The target is a DUF4258 domain-containing protein from the Microgenomates group.

Target sequence: MDKNYGGIIWTNHAISRMRDRGIKQSDAWAVWKNPDKSEYSKSKGGWVYERTFGRVTIGVVAKKSENNEWLILSVWSRLR

Starting nanobody, numbered sequentially along the chain: QVKLQESGGGLVQPGESLTLSCAVSVRLDDVLANGWYRQAPGKQREMVASILRDGAAEYLDSVKGRFTVSRDNTKNTVKLQMNSLKPEDTAIYYCNALIITSAEGYDYWGQGTQVTVSS

In silico complex, binder last:
């Protein structure tokens, strides 16, 4: 996986989660780019973006760094 | 074009088992989620089982503990093991694949296989 995919920065943790969960980086990027739902989370230290594709929801945690660059901190998926 | 082909349906007695199989024309690694749905006469189609790439699965409450969904990436097949079958399980069973294409989710369906559990 590319740590700079889609013009944003992906942490090693986020890449590890995507690999373990079988989430494509292109799908997680689509969630960040065009979410259905967004909410800031103090506990996660960033924005929680979610998008639902049929019965599956993919989520990411993202924050904007001090250098004005987006960083993906975490990625997950769930059935609904 | 994505194609799904079910097999393994038939007529059985209550308490017996069946294994449904679904051949998928694309790599399962390209499928976001697979599922089995069923539709009985006069009823709406309902999700029976669904499974993610990592093996996380969810089931209709009435089939929990009796049905098991699985994926075999080597054979590009999805299976539904149906144990302790009951007359109320009688339906046409459809295989499903959910695929993200161009940032949109699309569902693909097989033609269905009849499962009949005699009363």
């Amino acid at each position: 996986m590319d740590k700079n995919y889609g013009g944003i920065i992906w942490t090693n943790h986020a890449i590890s989660r995507m690999r373990d969960r079988g989430i494509k980086q292109s799908d997680a990027w689509a969630v960040w780019k065009n979410p259905d739902k967004s909410e800031y989370s103090k506990s996660k230290g960033g924005w929680v973006y979610e998008r639902t594709f049929g019965r599956v929801t993919i989520g990411v945690v993202a924050k904007k760094s001090e250098n004005n660059e987006w960083l993906i901190l975490s990625v997950w998926s769930r059935l609904r | 074009q994505v194609k799904l082909q079910e097999s393994g349906g038939g007529l059985v007695q209550p308490g017996e088992s069946l294994t449904l199989s679904c051949a998928v024309s694309v790599r399962l690694d390209d499928v976001l989620a697979n599922g089995w749905y069923r539709q009985a006469p006069g009823k709406q189609r309902e999700m029976v089982a669904s499974i993610l790439r990592d093996g996380a699965a969810e089931y209709l409450d009435s089939v929990k503990g009796r049905f098991t969904v699985s994926r075999d990436n080597t054979k590009n097949t999805v299976k539904l093991q149906m144990n302790s079958l009951k007359p109320e399980d009688t339906a046409i069973y459809y295989c499903n694949a959910l695929i993200i294409t161009s940032a949109e989710g699309y569902d693909y369906w097989g033609q269905g296989t009849q499962v009949t559990v005699s009363s």

All structures and binding effects here are computed predictions, not measurements.

Could S50T/D54N/A103V give the binder a tighter predicted hold on the target?

Result: Yes, a tighter hold, and this becomes the working design. In CDR2, Thr50 keeps serine's contacts with target Arg55 and Leu79, while Asn54 adds a hydrogen bond to the target's Arg21 backbone. In CDR3, Val103 retains a backbone hydrogen bond to target Arg51 and newly packs against helix residues Trp29, Ala30 and Lys33. Binder Arg53 also gains a salt bridge to target Asp27. This design alone cannot apportion the credit.

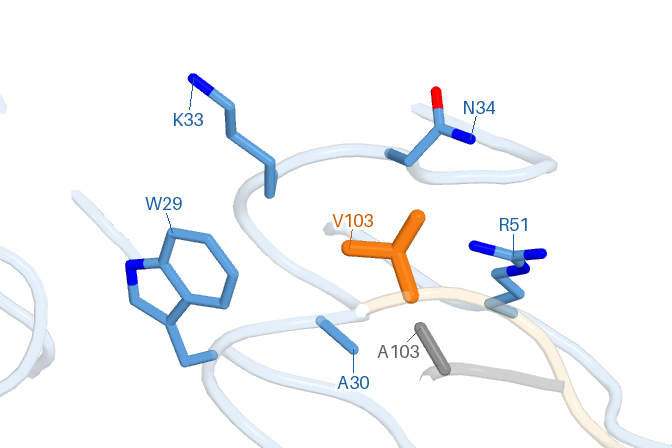
A103V beside target Trp29, Ala30, Lys33 and Arg51, with the old side chain gray, the new one orange and the target's residues blue. Each close-up shows one of several predicted models, with close polar atoms joined by dashes; the text follows the consensus of the predictions, so the two can differ.

How does R53K/N96W compare with the working design in predicted affinity?

Result: It falls far short, with no reliable binding pose. Arg53 in CDR2 had engaged target Gly22, Lys24 and Asp27, and Asn96 in CDR3 had hydrogen-bonded to target Arg55. Lysine offers fewer hydrogen-bond donors and tryptophan is much bulkier, so either could be responsible.

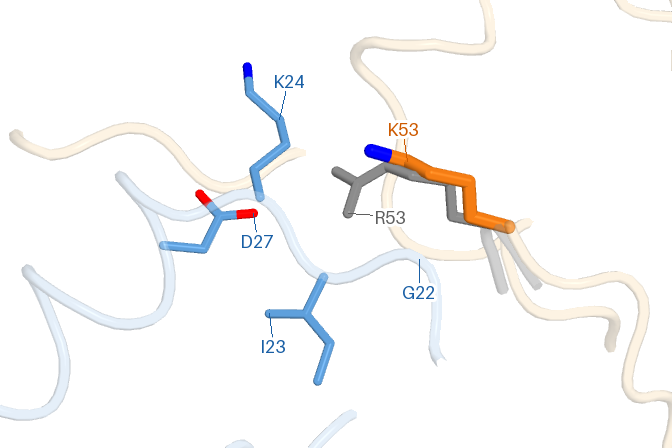
R53K with target Gly22, Lys24 and Asp27.

Does A33F/N34V/L98M give better predicted affinity than the working design has?

Result: No, far poorer affinity, and the model cannot place the binder with confidence. Ala33 and Asn34 in CDR1 had only grazed target Arg55, while Leu98 in CDR3 lay against target Phe53. Phenylalanine may crowd the interface, but the three replacements cannot be separated.

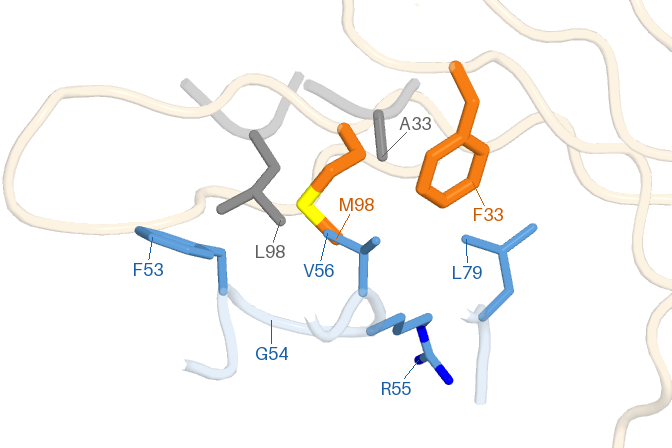
L98M and A33F near target Phe53, Arg55 and Val56.

Does T50D make the binder less effective at binding in the model?

Result: Yes, less effective. Asp50 trades threonine's hydrogen bond to target Arg55 for a salt bridge. Meanwhile, binder Tyr37 loses its hydrogen bond to that arginine, and the binder's Arg53 and Val103 let go of target Asp27 and Trp29, respectively. The new charge pair apparently fails to repay these losses and the cost of stripping water from a carboxylate.

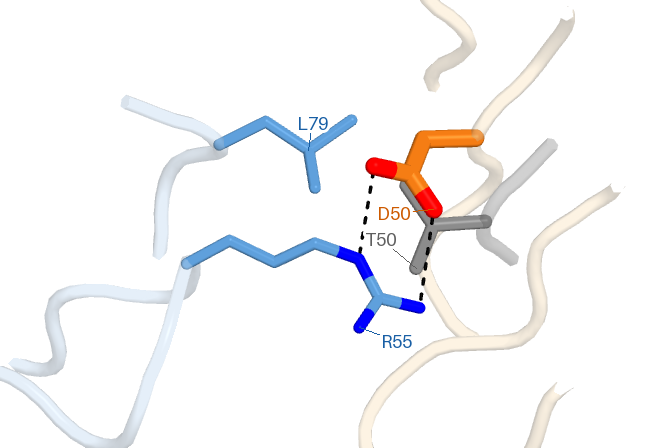
T50D with target Arg55 and Leu79.

Could A33D/T50A/V103E tighten the binder's predicted hold?

Result: No, the hold is far looser, and no dependable pose emerges. Ala50 lacks the hydroxyl that bonded to target Arg55, Asp33 puts a charge near target Val56, and Glu103 replaces a hydrophobic contact with the target helix. Any of these might hurt.

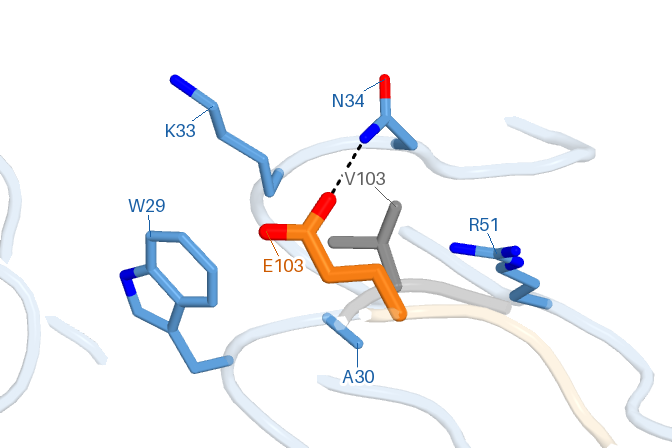
V103E with target Trp29, Ala30 and Lys33.

How does T101I measure up to the working design in computed affinity?

Result: It outperforms it and is carried forward. Neither threonine nor isoleucine at this CDR3 position makes lasting contact with the target, though nearby Val103 now also reaches target Asn34. The replacement may help shape the loop, but direct contacts do not explain the gain.

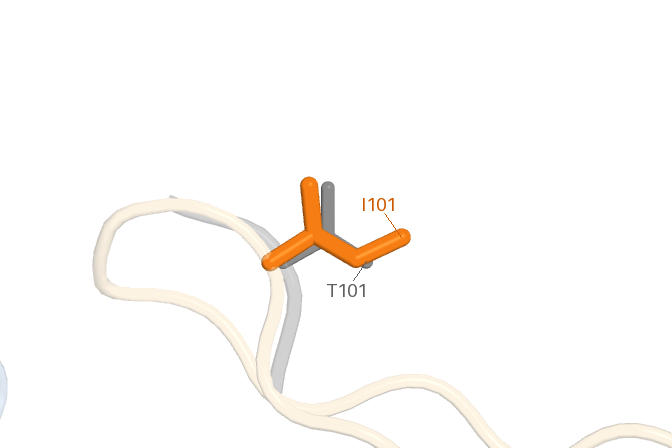
T101I, with no target residue close enough to be drawn.

Does L32P give this binder better predicted affinity?

Result: No, much poorer affinity. Leu32 in CDR1 had rested on Phe53, Val56 and Ile58, a hydrophobic patch on the target's strands. Proline leaves that patch and merely brushes target Asp27. Lost packing is the likely cause, perhaps compounded by proline's constrained backbone.

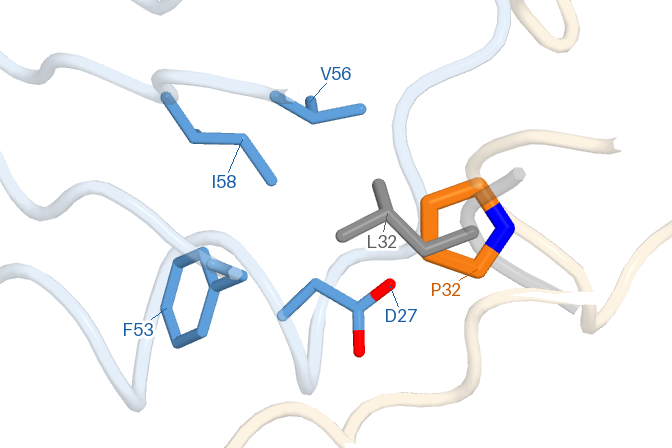
L32P with target Asp27, Phe53, Val56 and Ile58.

Is L32E/R53V predicted to make the binder less effective?

Result: Yes, far less effective, with no trustworthy pose. Glutamate brings a charge to the position that faced the hydrophobic patch. Valine cannot reproduce Arg53's side-chain bonding around target Gly22 and Asp27. Both are plausible liabilities.

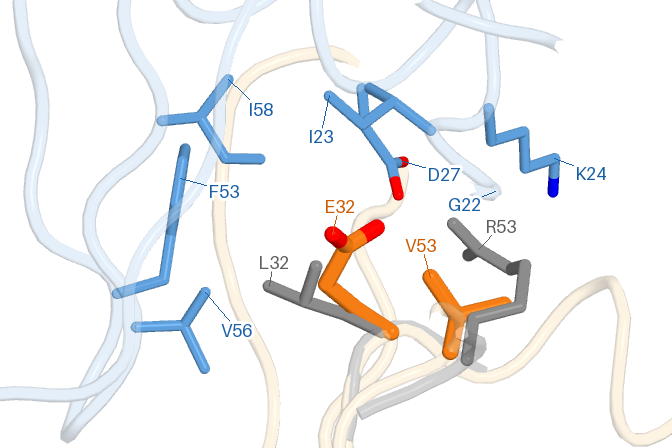
L32E/R53V laid onto the earlier design's pose, with target Gly22, Asp27, Phe53, Val56 and Ile58.

Could L32F/L52F/E104D give a tighter hold in the model?

Result: No, a far looser one. Phe32 keeps target Val56 and Ile58 but exchanges Phe53 for Ile23. Phe52 in CDR2 keeps target Leu79 but exchanges Val56 for Arg21. In CDR3, the shorter Asp104 loses glutamate's salt bridge to target Arg51. Conserving hydrophobicity and charge seems insufficient when shape and reach change, though no single replacement can be blamed.

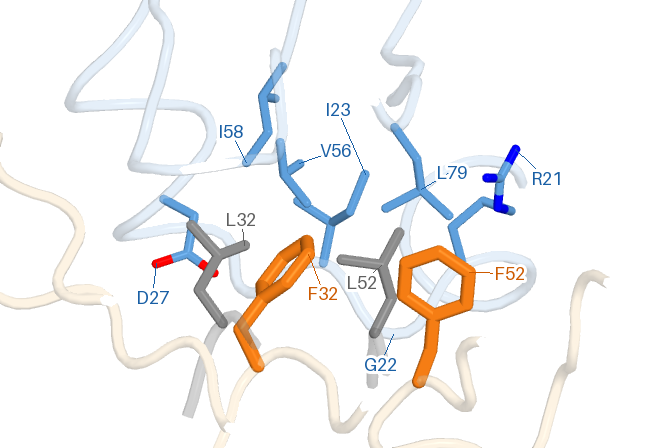
L32F and L52F with target Arg21, Ile23, Val56, Ile58 and Leu79.

How does V103A compare with the working design in expected affinity?

Result: It falls far short. Alanine keeps the backbone hydrogen bond to target Arg51 and still touches Ala30, but no longer reaches Trp29, Lys33 or Asn34. This lone reversal suggests that valine's branched side chain matters for covering the target helix.

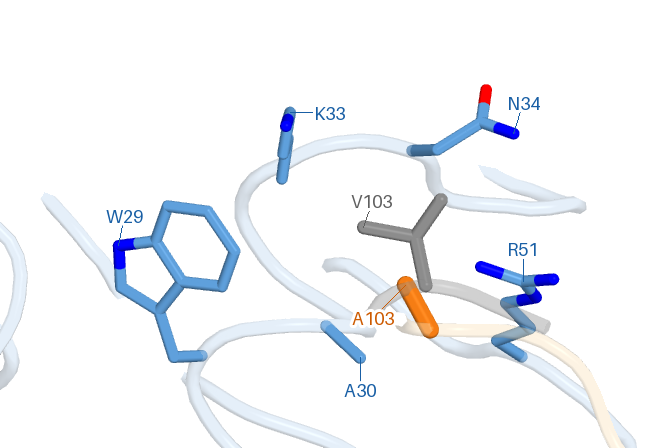
V103A with target Trp29, Ala30, Lys33, Asn34 and Arg51.

Does T50S/V103A offer better predicted affinity than the working design?

Result: No, poorer affinity. Ser50 makes the same contacts with target Arg55 and Leu79 as threonine, while Ala103 keeps only its backbone bond to target Arg51. The drop is smaller than with V103A alone, which the contacts do not explain, but it again points to valine's packing.

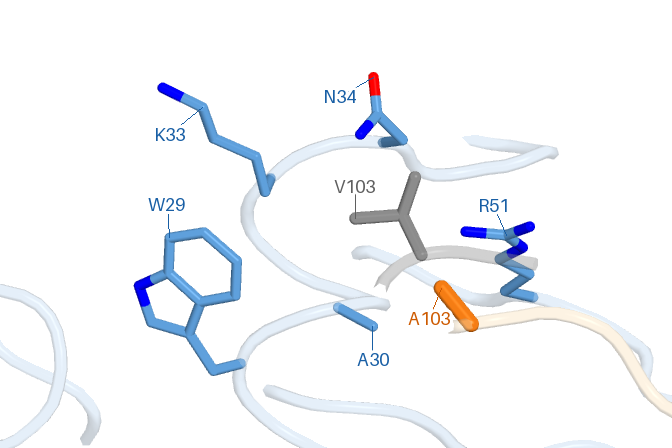
V103A with target Trp29, Ala30, Lys33, Asn34 and Arg51.

Does R53D render the binder less effective in the model?

Result: Yes, far less effective. Arginine had hydrogen-bonded to the target's Gly22 backbone, lain against Lys24 and paired with Asp27. Aspartate gives up all of this and sets its negative charge near Asp27. Lost contacts and repulsion probably outweigh a new hydrogen bond from binder Asn54 to target Ser77.

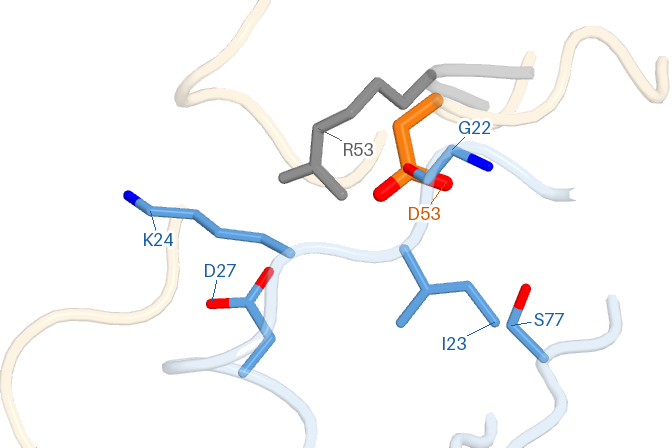
R53D with target Gly22, Lys24, Asp27 and Ser77.

Could D30E/L32E/L98F strengthen the predicted hold on the target?

Result: No, it is far weaker, and the binder's placement is uncertain. Asp30 in CDR1 had formed a salt bridge with target Lys24, and Leu32 and Leu98 had both touched target Phe53. A charge at the hydrophobic patch is again a suspect, but the longer Glu30 and bulkier Phe98 could contribute.

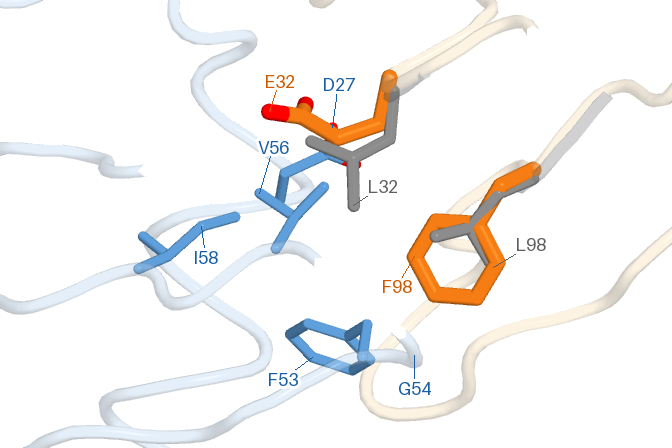
L32E and L98F laid onto the earlier design's pose, with target Phe53, Val56 and Ile58.

Where does L52H/G105R stand against the working design in predicted affinity?

Result: It falls well behind, by a large margin. His52 keeps leucine's contacts with target Val56 and Leu79 and adds a hydrogen bond to Ser77. Arg105 in CDR3 packs against target Phe53, which glycine only skimmed. However, binder Thr50 loses target Leu79, and both it and Tyr37 lose hydrogen bonds to target Arg55. A polar ring on hydrophobic residues, or the loss of glycine's flexibility, may be costly.

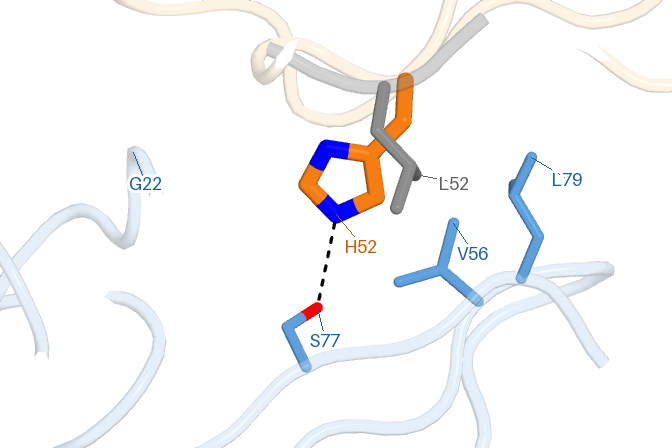
L52H with target Val56, Ser77 and Leu79.

Does E58K/D107S give better computed affinity than the working design has?

Result: Yes, better affinity, and both replacements are kept. Lys58 in CDR2 stays against target Leu79 and also reaches Arg80, perhaps using its long hydrocarbon stem. Position 107 in CDR3 has no persistent target contact before or after. Framework Met47 now packs against target Arg55, while binder Tyr37 and Thr50 lose their hydrogen bonds to it, so those bonds appear dispensable. Either replacement could account for the gain.

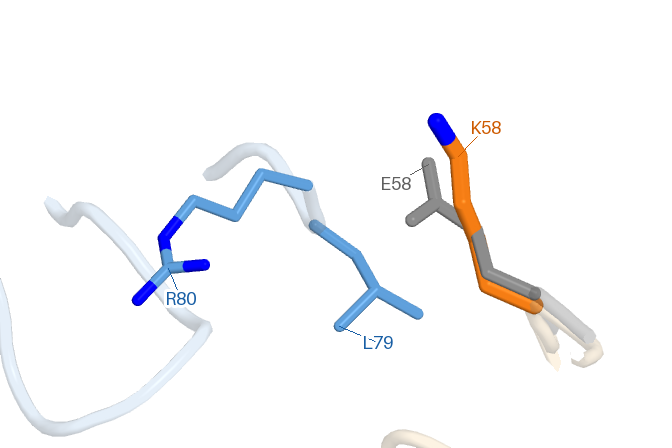
E58K with target Leu79 and Arg80.

Is R53Y/K58Y expected to make the binder less effective?

Result: Yes, far less effective, and no convincing pose is found. Arg53 had engaged target Gly22 and Lys24, and Lys58 had lain along target Leu79 and Arg80. Rigid, neutral rings may suit these sites less well than flexible, charged chains, although their separate effects are unknown.

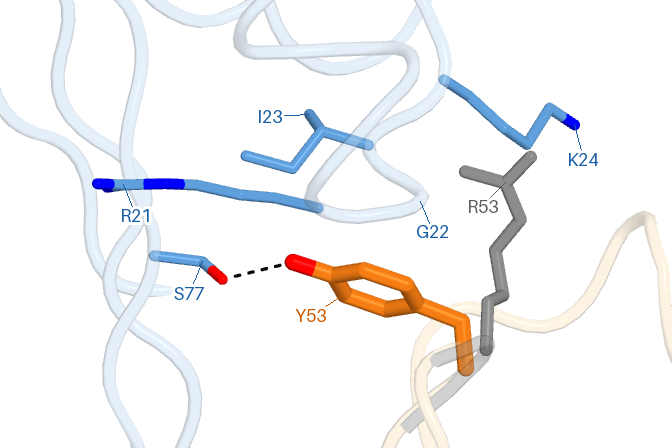
R53Y with target Arg21, Gly22 and Lys24.

The best design overall carries S50T/D54N/E58K/T101I/A103V/D107S. It has a confidently modelled interface and is predicted to bind far better than the starting nanobody.

Final sequence: QVKLQESGGGLVQPGESLTLSCAVSVRLDDVLANGWYRQAPGKQREMVATILRNGAAKYLDSVKGRFTVSRDNTKNTVKLQMNSLKPEDTAIYYCNALIIISVEGYSYWGQGTQVTVSS

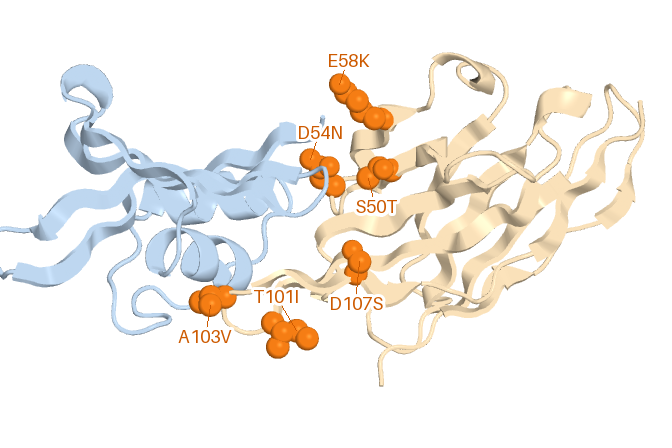
The whole final complex, with the target pale blue, the binder pale orange and the side chains that differ from the start as orange spheres.

For this target, the predictions favor a close hydrophobic fit bordered by well-placed polar groups. Binder Leu32 covers target Phe53, Val56 and Ile58, supported by Leu52, Leu98 and Ile100, while Val103 covers the helix around target Trp29. Binder position 53 favors arginine, which bonds to the target's Gly22 backbone. Single replacements give the clearest support for Leu32, Arg53 and Val103, and for isoleucine at 101 despite its lack of direct contact.

The best model also pairs binder Asp30 with target Lys24, Glu104 with target Arg51, and Asn54 with the target's Arg21 backbone, while Lys58 lies along target Leu79 and Arg80. A small neutral side chain suits binder position 50.

The predictions argue against proline at binder position 32, aspartate at 50 or 53, and shrinking Val103 to alanine. More tentatively, since these changes come only in combinations, they disfavor charges or larger rings at the hydrophobic contacts. An added salt bridge or hydrogen bond does not by itself promise better predicted binding.